# Fitting an antibody to a putative L-fucose mutarotase

The antibody fragment studied here covers a surface made of a helix, the loop after it, and nearby strands and loops. This surface mixes acidic side chains, exposed backbone and a nonpolar patch, and belongs to a putative L-fucose mutarotase from Mobilicoccus, possibly one domain of the protein.

Target sequence: MLRHIPSVLSPDLVKALMEMGEGDEIVLGEAGLPAHSVHPQVLRADGVEIVDLLAAVLELMPLDMTSDEQVILLGDDDGNPPPSWERYEPLFAGDVEVAALPRAGFYENMVGAAVVVVTGTRERGSSIVLRKGALD

Starting antibody: VH: QVQLQQSGDDLVKPGASVKLSCKASGYTFTSKYMDWIKQRPGQGLEWIGRINPYNGETYYNEIFKGKATLTVDISSSTAYIQLSSLSSEDSAVYFCARFELFNKRLDYWGQGTSVTVSS VL: DIQMTQSPASLSASVGETVTITCRTSGDIGSKLAWYQQKQGKSPQLLVYNAKNLADGVPSRFSGSGSVTQYTLKISSLQPEDFGNYYCQHDKRALLTFGGGTKVEIK

In silico complex, binder last:
């Protein structure tokens, strides 16, 4: 255990966050996410909820404020955000830009992620993508 | 359902300060941002700033820095704006409005509070 | 900083006519634009968001369109209750700006 590192973050996840370059993306996925069939680097956070993991990641990882969007949600076919967004929204700074992709586009985007984390969250549509930025 | 109920109108003297309130109901107060907007008589809308009730983080229009201070009281689901060093240019209606980050919109507005600065 | 230029500043029209209000931006805002209606002595109310999405409860005679730097609000078959002021709005990186407004007068 280290000071200042949220205990919900595994050693492998902390390592992955440190290894990500600026502009790299991390996916925090619901339990049913087809991560292993789509991406070569999958970490497991079984028994952890996305909202808790998200809060912990945001304590450590800056977002890429040079990009058009820093956050990608798993939206419906009309591009609406999922119900889970209401719980995530206050965790972000008010100057963050957010997009939503329908399921097919979300999975396509996930192929290019640096790491995918599969969690214990069962709620459908709760998966979220974060783009890492530079420390200011 | 969602309601933003603002405090009553105020008549104040130049140089004084005033604190206006906006009580939220019908939703989880900490789940959305709260913005404040100024409208002088016969004039357009002017954005003052934003507060995140979840953690108290604030953002200000540059021209209102030093004039306005935004705060919240989570236990009473109430947002506040304090206006300092009042002058006649501060005579206006002040609105609170709920800001939703995904769609970048002010979806619910309070009824407004009129502040009149007179000697 | 994105500047918002709203036109016309005022207009008069008869009941049943169609009117168009324009909002021009100094740079591409990605269709993240909202429209508000403010009736005399009332608070503003959301009409349109994301340039073209009608807010709940707004009559279908209102429609929004546009992209990049030019956006329009159209009021088809103008009604007496449509009298008032209309404002466009954009937010980026927690800097929210309103257009200068358009006063719609019914004859």
């Amino acid at each position: 255990m280290l000071r200042h590192i949220p205990s919900v973050l595994s050693p492998d996840l902390v390592k992955a966050l440190m290894e990500m370059g600026e502009g790299d993306e991390i996916v925090l996925g619901e339990a049913g996410l087809p991560a292993h069939s789509v991406h070569p680097q999958v970490l497991r956070a079984d028994g952890v909820e996305i909202v808790d993991l998200l809060a912990a990641v945001l304590e450590l990882m800056p977002l890429d404020m040079t990009s058009d969007e820093q956050v990608i949600l798993l939206g419906d076919d009309d591009g609406n955000p999922p119900p889970s967004w209401e719980r995530y929204e206050p965790l972000f700074a008010g100057d963050v830009e957010v997009a939503a992709l329908p399921r097919a586009g979300f999975y396509e985007n996930m192929v290019g992620a640096a790491v995918v984390v599969v969690t214990g969250t069962r709620e459908r549509g709760s998966s979220i993508v974060l783009r890492k930025g530079a420390l200011d | 359902q969602v309601q933003l109920q603002q405090s009553g109108d105020d008549l104040v003297k130049p140089g004084a300060s005033v604190k206006l309130s906006c009580k939220a109901s019908g939703y989880t107060f900490t789940s959305k941002y709260m913005d404040w907007i100024k409208q002088r008589p016969g004039q357009g809308l002017e954005w003052i700033g934003r507060i995140n009730p979840y953690n108290g983080e604030t953002y200000y229009n540059e021209i209102f820095k030093g004039k306005a201070t935004l705060t919240v009281d989570i236990s009473s689901s109430t947002a506040y704006i304090q206006l300092s060093s009042l002058s006649s240019e501060d005579s206006a209606v002040y609105f609170c409005a709920r800001f939703e980050l995904f769609n970048k919109r002010l979806d619910y507005w309070g009824q407004g509070t009129s502040v009149t600065v007179s000697s | 900083d994105i500047q918002m230029t709203q036109s016309p500043a005022s207009l008069s029209a008869s009941v049943g006519e169609t009117v168009t209000i324009t909002c021009r931006t100094s740079g591409d805002i990605g269709s993240k634009l909202a429209w508000y209606q403010q009736k005399q002595g009332k608070s503003p109310q959301l009409l349109v968001y994301n340039a073209k999405n009608l807010a709940d409860g707004v009559p279908s005679r209102f429609s929004g369109s546009g992209s990049v730097t030019q956006y329009t609000l159209k009021i088809s078959s103008l009604q007496p209750e449509d009298f008032g002021n209309y404002y466009c709005q954009h937010d980026k990186r927690a800097l929210l700006t309103f257009g200068g407004g358009t006063k719609v007068e019914i004859k």

Nothing here is measured in a lab: every structure and every effect comes from computational prediction.

Antibody residues are marked VH or VL and numbered sequentially along each chain, and unmarked residues belong to the target. Each variant is built on, and compared with, the best design so far, called the template.

## Variant 1: VL position 92

Changing VL lysine 92 to arginine leaves predicted binding about the same. The lysine, in CDR-L3, only grazes target Glu97, and the arginine grazes both Asp68 and Glu97. Either positive charge suits this acidic edge, but neither engages it firmly. The template is unchanged.

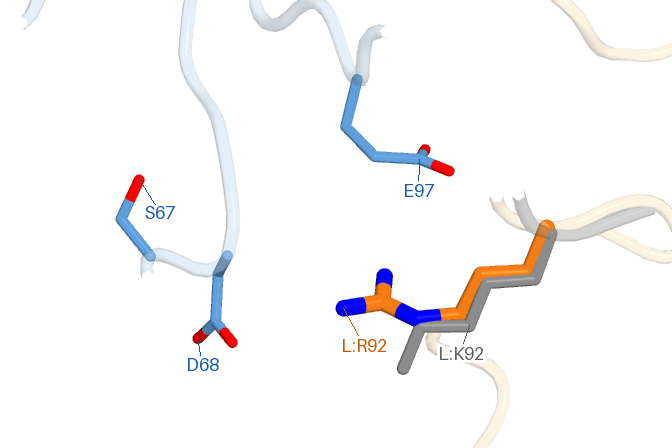
VL lysine 92 (gray) to arginine (orange), with target Ser67, Asp68 and Glu97 in blue. These views use one predicted model apiece and draw its polar contacts as dashes; some don't hold up in repeat predictions, and the text doesn't count them.

## Variant 2: VH position 57

With VH glutamate 57 changed to tyrosine, predicted binding is stronger. The glutamate, in CDR-H2, brushes target Ala93, while the tyrosine makes no lasting contact, and VH Tyr33 stops packing against Glu89. The contacts do not explain the gain. This variant becomes the template.

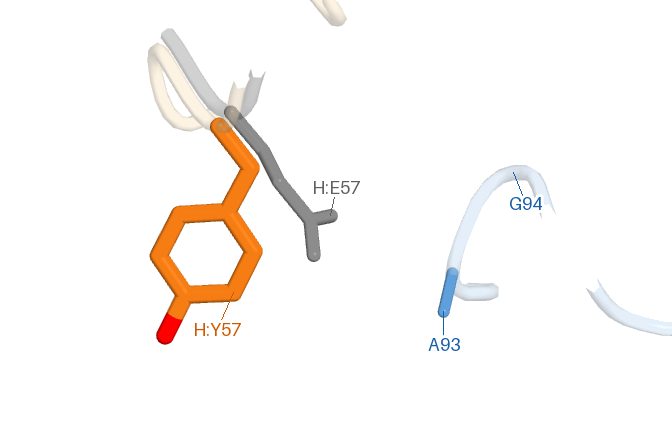
VH glutamate 57 to tyrosine, shown with target Ala93 and Gly94.

## Variant 3: VH 33 and VL 92

Changing VH tyrosine 33 to phenylalanine and VL lysine 92 to arginine is predicted to be harmless, with no clear gain. In CDR-H1, the tyrosine hydrogen-bonds to the backbone of target Phe92 and Gly94. Phenylalanine lacks the hydroxyl for this but still rests on Gly94, and the arginine now forms a salt bridge with Asp68. The hydroxyl may be dispensable, though the salt bridge could mask a cost. Neither change is kept.

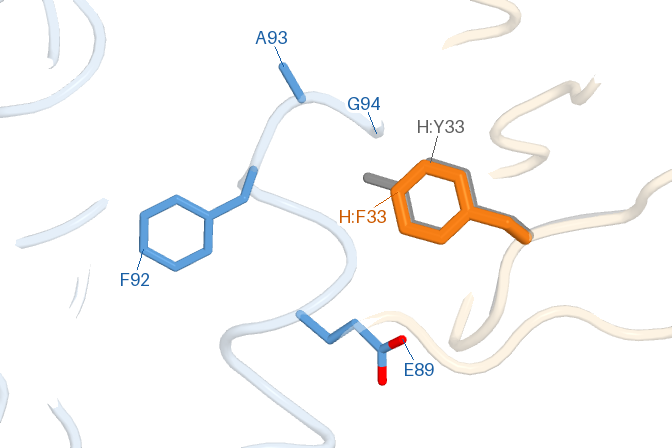
VH tyrosine 33 to phenylalanine, beside target Glu89, Phe92, Ala93 and Gly94.

## Variant 4: VH 33, 57 and 103, and VL 95

This variant changes VH tyrosine 33 to phenylalanine, VH tyrosine 57 back to glutamate, VH asparagine 103 to phenylalanine and VL leucine 95 to serine. Together they are expected to enhance affinity.

VH Phe33 trades backbone hydrogen bonds for packing on target Ala93 and Gly94. In CDR-H3, VH Phe103 lies against Pro81, where asparagine had no stable contact; aromatic rings often pack well on proline. VH Glu57 brushes Ala93 again, and neither residue at VL 95 engages the target. Hydrogen bonds also appear from VH Glu100 to Trp85 and from VL Lys32 to the Val98 backbone. The added nonpolar packing plausibly helps, but no single change can take the credit. All four enter the template.

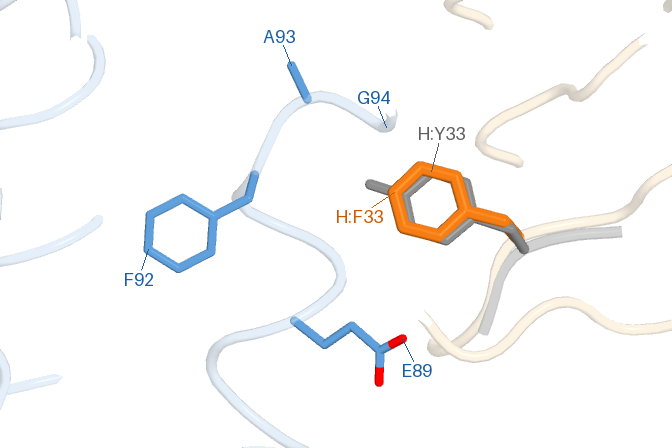
VH tyrosine 33 to phenylalanine, with the target's Glu89 and Phe92 to Gly94.

## Variant 5: VH 32, 33, 52 and 100

Here VH lysine 32 changes to histidine, VH phenylalanine 33 to arginine, VH asparagine 52 to tryptophan and VH glutamate 100 to histidine. Predicted binding is much weaker.

Both histidines fall out of contact, removing the VH Lys32 salt bridge to target Glu89 and the VH Glu100 hydrogen bond to Trp85. The tryptophan packs on Glu89 and Pro90 but lacks the asparagine's bond to the Pro90 backbone. The arginine swaps packing on Ala93 and Gly94 for salt bridges to Glu89 and Asp95, which apparently cannot offset the losses. The template stays.

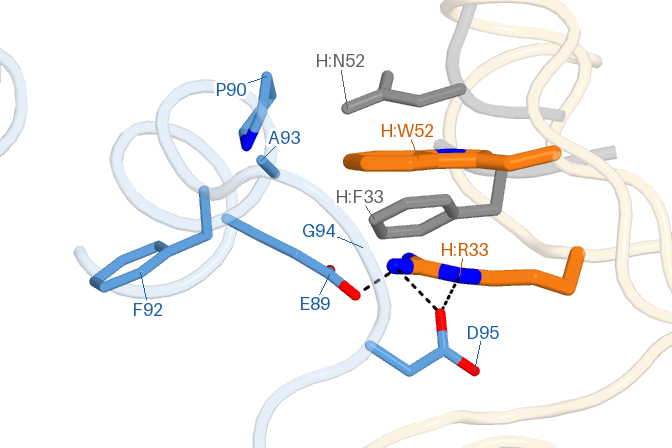
VH phenylalanine 33 to arginine and VH asparagine 52 to tryptophan, near target Glu89, Pro90 and Asp95.

## Variant 6: VH 103 and VL 32

Changing VH phenylalanine 103 to asparagine and VL lysine 32 to proline is expected to reduce affinity. The asparagine gives up the packing on target Pro81. The proline, in CDR-L1, cannot donate the lysine's hydrogen bond to the Val98 backbone. Either loss could matter, and both changes are dropped.

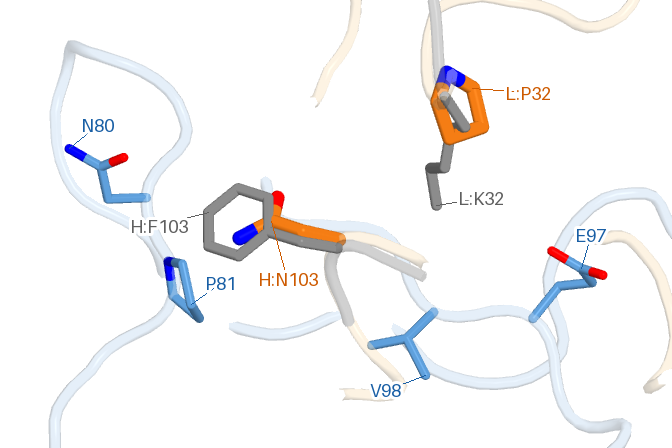
VH phenylalanine 103 to asparagine and VL lysine 32 to proline, with target Pro81 and Val98.

## Variant 7: VH 31, 102 and 103, and VL 92

The changes are VH serine 31 to tyrosine, VH phenylalanine 102 to threonine, VH phenylalanine 103 to leucine and VL lysine 92 to aspartate. The set is predicted to be very harmful.

VH Phe102 spans a nonpolar patch of target Leu73, Pro81, Trp85, Val98, Ala99 and Ala100. The small threonine packs only on Pro81 and Val98, and hydrogen-bonds to Trp85. The aspartate puts a negative charge near Glu97. These look like the main costs, since the leucine still reaches Pro81 and the tyrosine packs on Glu86 and Arg87, which serine does not. None is kept.

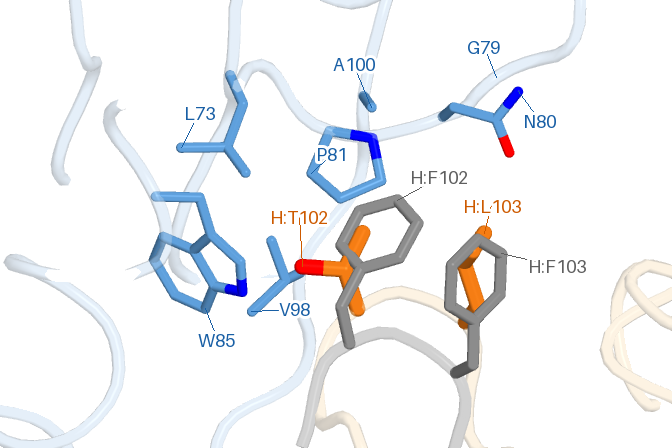
VH phenylalanine 102 to threonine and VH phenylalanine 103 to leucine, by target Leu73, Pro81, Trp85 and Val98.

## Variant 8: VH 59 and 101

When VH tyrosine 59 changes to histidine and VH leucine 101 to tryptophan, predicted binding is weaker. The histidine still packs on target Asp95 but loses the tyrosine's packing and backbone bond at Gly94.

The leucine, in CDR-H3, sits among Trp85, Glu89, Gly94 and Val98, with its own backbone bonded to Glu89. Tryptophan extends to Phe92, Ala93 and Val96 but loses that bond and the Val98 contact. Its bulk may displace neighbors, as VH Phe33 leaves Ala93 and VH Arg50 releases the Gly94 backbone. The template stands.

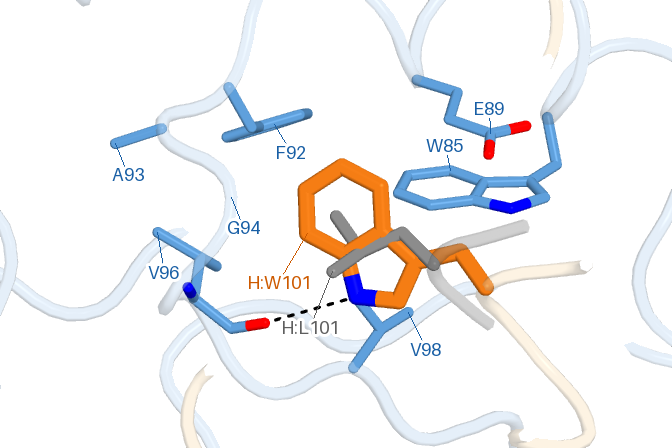
VH leucine 101 to tryptophan, among target Trp85, Glu89, Gly94, Val96 and Val98.

## Variant 9: VH 31 and 101

Changing VH serine 31 to asparagine and VH leucine 101 to tyrosine is expected to reduce affinity sharply. The serine skims target Glu89 and Pro90, whereas the asparagine packs on Glu86. The tyrosine keeps the leucine's contacts and adds hydrogen bonds to the backbone of Ala93 and Val96. Yet VH Phe33 and VH Arg50 lose the same contacts as in variant 8, so a large ring may gain contacts at its neighbors' expense. The pair is discarded.

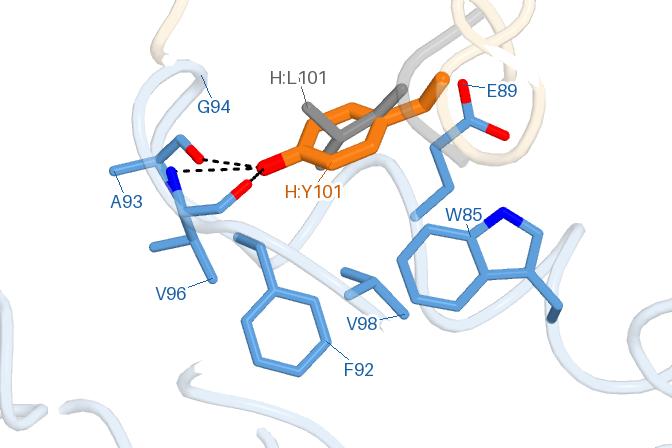
VH leucine 101 to tyrosine, with target Trp85, Glu89, Ala93 and Val96.

## Variant 10: VH 101 and VL 93

Changing VH leucine 101 to serine and VL arginine 93 to serine is predicted to be harmful. VH Ser101 hydrogen-bonds to target Glu89 but is too short to pack on Trp85, Gly94 or Val98. VL Ser93 keeps its backbone bond to Glu97 but loses the arginine's packing and its bonds to the Met65 and Ser67 backbone. Both sites probably need more reach, and the template is retained.

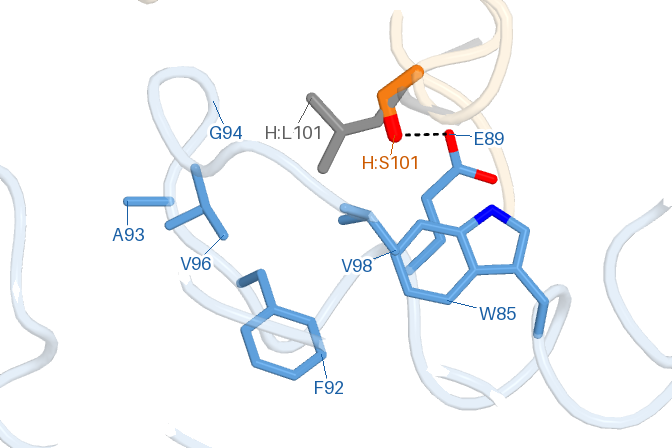
VH leucine 101 to serine, near target Trp85, Glu89, Gly94 and Val98.

## Variant 11: VH 33 and 102

With VH phenylalanine 33 changed to leucine and VH phenylalanine 102 to isoleucine, predicted binding is far weaker. The leucine keeps target Gly94 but loses Ala93. The isoleucine holds Pro81, Trp85 and Val98 but misses Leu73, Ala99 and Ala100. Both remain nonpolar, which suggests that size and shape matter too. Neither is adopted.

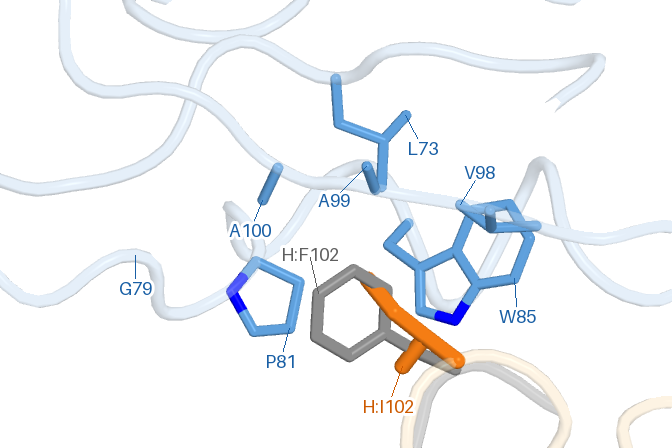
VH phenylalanine 102 to isoleucine, with target Leu73, Pro81, Trp85 and Val98 to Ala100.

## Variant 12: VH 33 and 103

Returning VH phenylalanine 33 to tyrosine and VH phenylalanine 103 to asparagine is expected to reduce affinity greatly. The tyrosine bonds to the backbone of target Glu89 and Phe92 but gives up Ala93, and the asparagine again leaves Pro81. Variant 6 shares the asparagine, while variant 3 suggests little difference between the rings at VH 33. This points to VH Phe103 as valuable, without isolating it. The template keeps both phenylalanines.

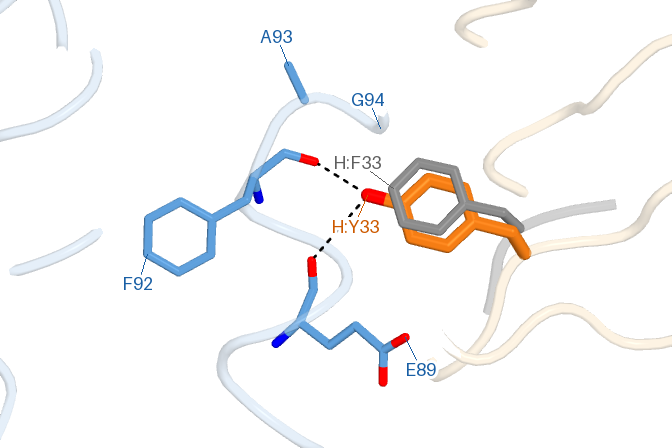
VH phenylalanine 33 to tyrosine, beside target Glu89, Phe92, Ala93 and Gly94.

## Variant 13: VH 31 and 102

Changing VH serine 31 to threonine and VH phenylalanine 102 to isoleucine makes predicted binding weaker. The threonine packs on target Glu86, while the isoleucine again falls short of Leu73, Ala99 and Ala100. Incomplete coverage of this patch is a likely cause, as it also accompanies the declines in variants 7 and 11. The template is unchanged.

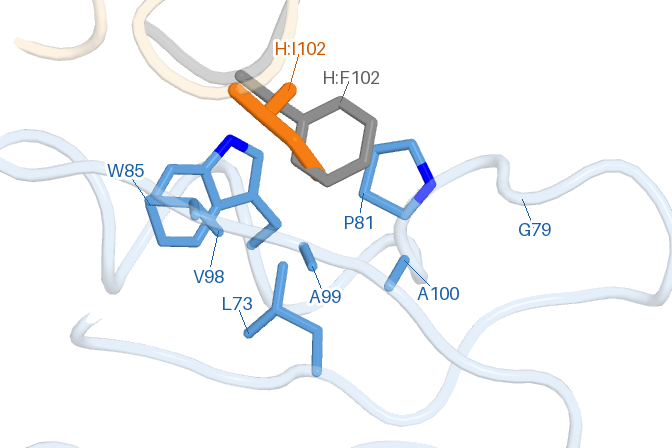
VH phenylalanine 102 to isoleucine, facing target Leu73, Trp85, Ala99 and Ala100.

## Variant 14: VH 105 and VL 96

Changing VH arginine 105 to tyrosine and VL leucine 96 to methionine is predicted to be helpful. Neither position, in CDR-H3 and CDR-L3 respectively, makes lasting target contact before or after, and VL Lys32 loses its bond to Val98. The contacts offer no explanation, though an indirect effect on loop shape is possible. Both changes join the template.

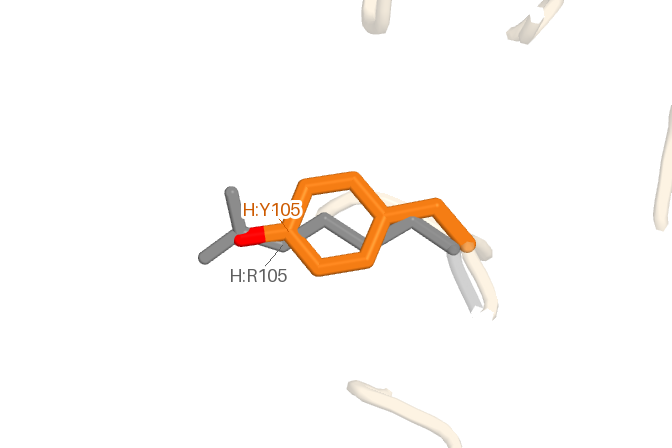
VH arginine 105 to tyrosine, with no target residue near enough to be drawn.

## Variant 15: VH 52, 100 and 101, and VL 93

This variant changes VH asparagine 52 to tyrosine, VH glutamate 100 to lysine, VH leucine 101 to lysine and VL arginine 93 to tyrosine. Predicted binding is much weaker, and the antibody shifts on the target.

VH Lys100 replaces a like-charge pairing with a salt bridge to target Glu89, but VH Lys32 loses its own bridge there. VH Lys101 bonds to the Phe92 and Gly94 backbone while abandoning Trp85 and Val98. VH Tyr52 bonds to Ala93 in place of Pro90, and VL Tyr93 loses the arginine's hold on Met65 and Ser67. Adding positive charge does not seem to make up for the disrupted fit, and the template stays.

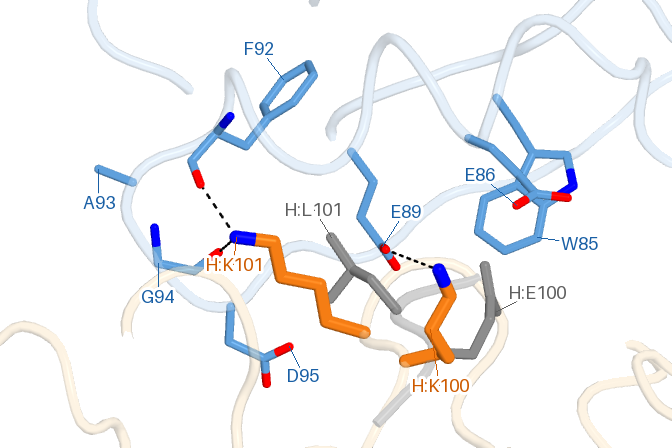
VH leucine 101 to lysine and VH glutamate 100 to lysine, near target Trp85, Glu89, Phe92 and Gly94.

## The final design

The best design is variant 14, with a confidently modelled interface and much stronger predicted binding than the start. It differs from the starting antibody by VH Phe33, VH Phe103, VH Tyr105, VL Ser95 and VL Met96.

Final antibody: VH: QVQLQQSGDDLVKPGASVKLSCKASGYTFTSKFMDWIKQRPGQGLEWIGRINPYNGETYYNEIFKGKATLTVDISSSTAYIQLSSLSSEDSAVYFCARFELFFKYLDYWGQGTSVTVSS VL: DIQMTQSPASLSASVGETVTITCRTSGDIGSKLAWYQQKQGKSPQLLVYNAKNLADGVPSRFSGSGSVTQYTLKISSLQPEDFGNYYCQHDKRASMTFGGGTKVEIK

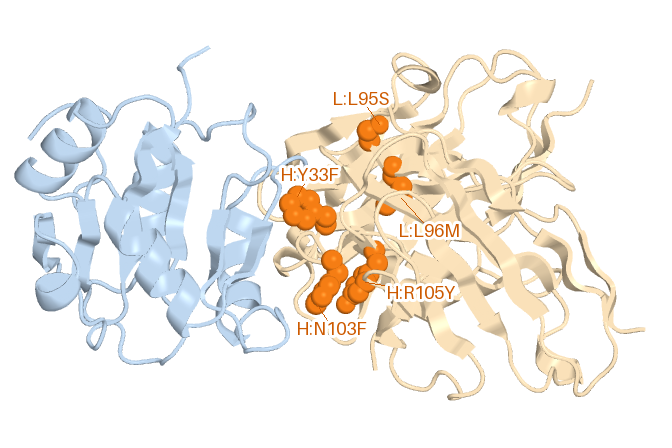
The final complex, with the target in pale blue, the antibody in pale orange and side chains that differ from the start as orange spheres.

## What this target wants

Most changes come in groups, so preferences at single positions are inferences. The predictions favor a nonpolar core in CDR-H3: a broad ring, VH Phe102, on the patch around target Trp85; a medium-sized VH Leu101 between Trp85 and Gly94; and VH Phe103 against Pro81. They also favor an aromatic ring at VH 33, over Gly94.

Around this core, the favored designs keep salt bridges from VH Lys32 to Glu89 and from VH Lys104 to Glu97. They hydrogen-bond to exposed target backbone through VH Asn52 at Pro90, VH Arg50 and VH Tyr59 at Gly94, and the long VL Arg93 at Met65 and Ser67. VL 92 accepts lysine or arginine.

The predictions argue against shrinking VH 102, placing bulky or polar side chains at VH 101, returning VH 103 to asparagine, or giving up established packing for extra salt bridges.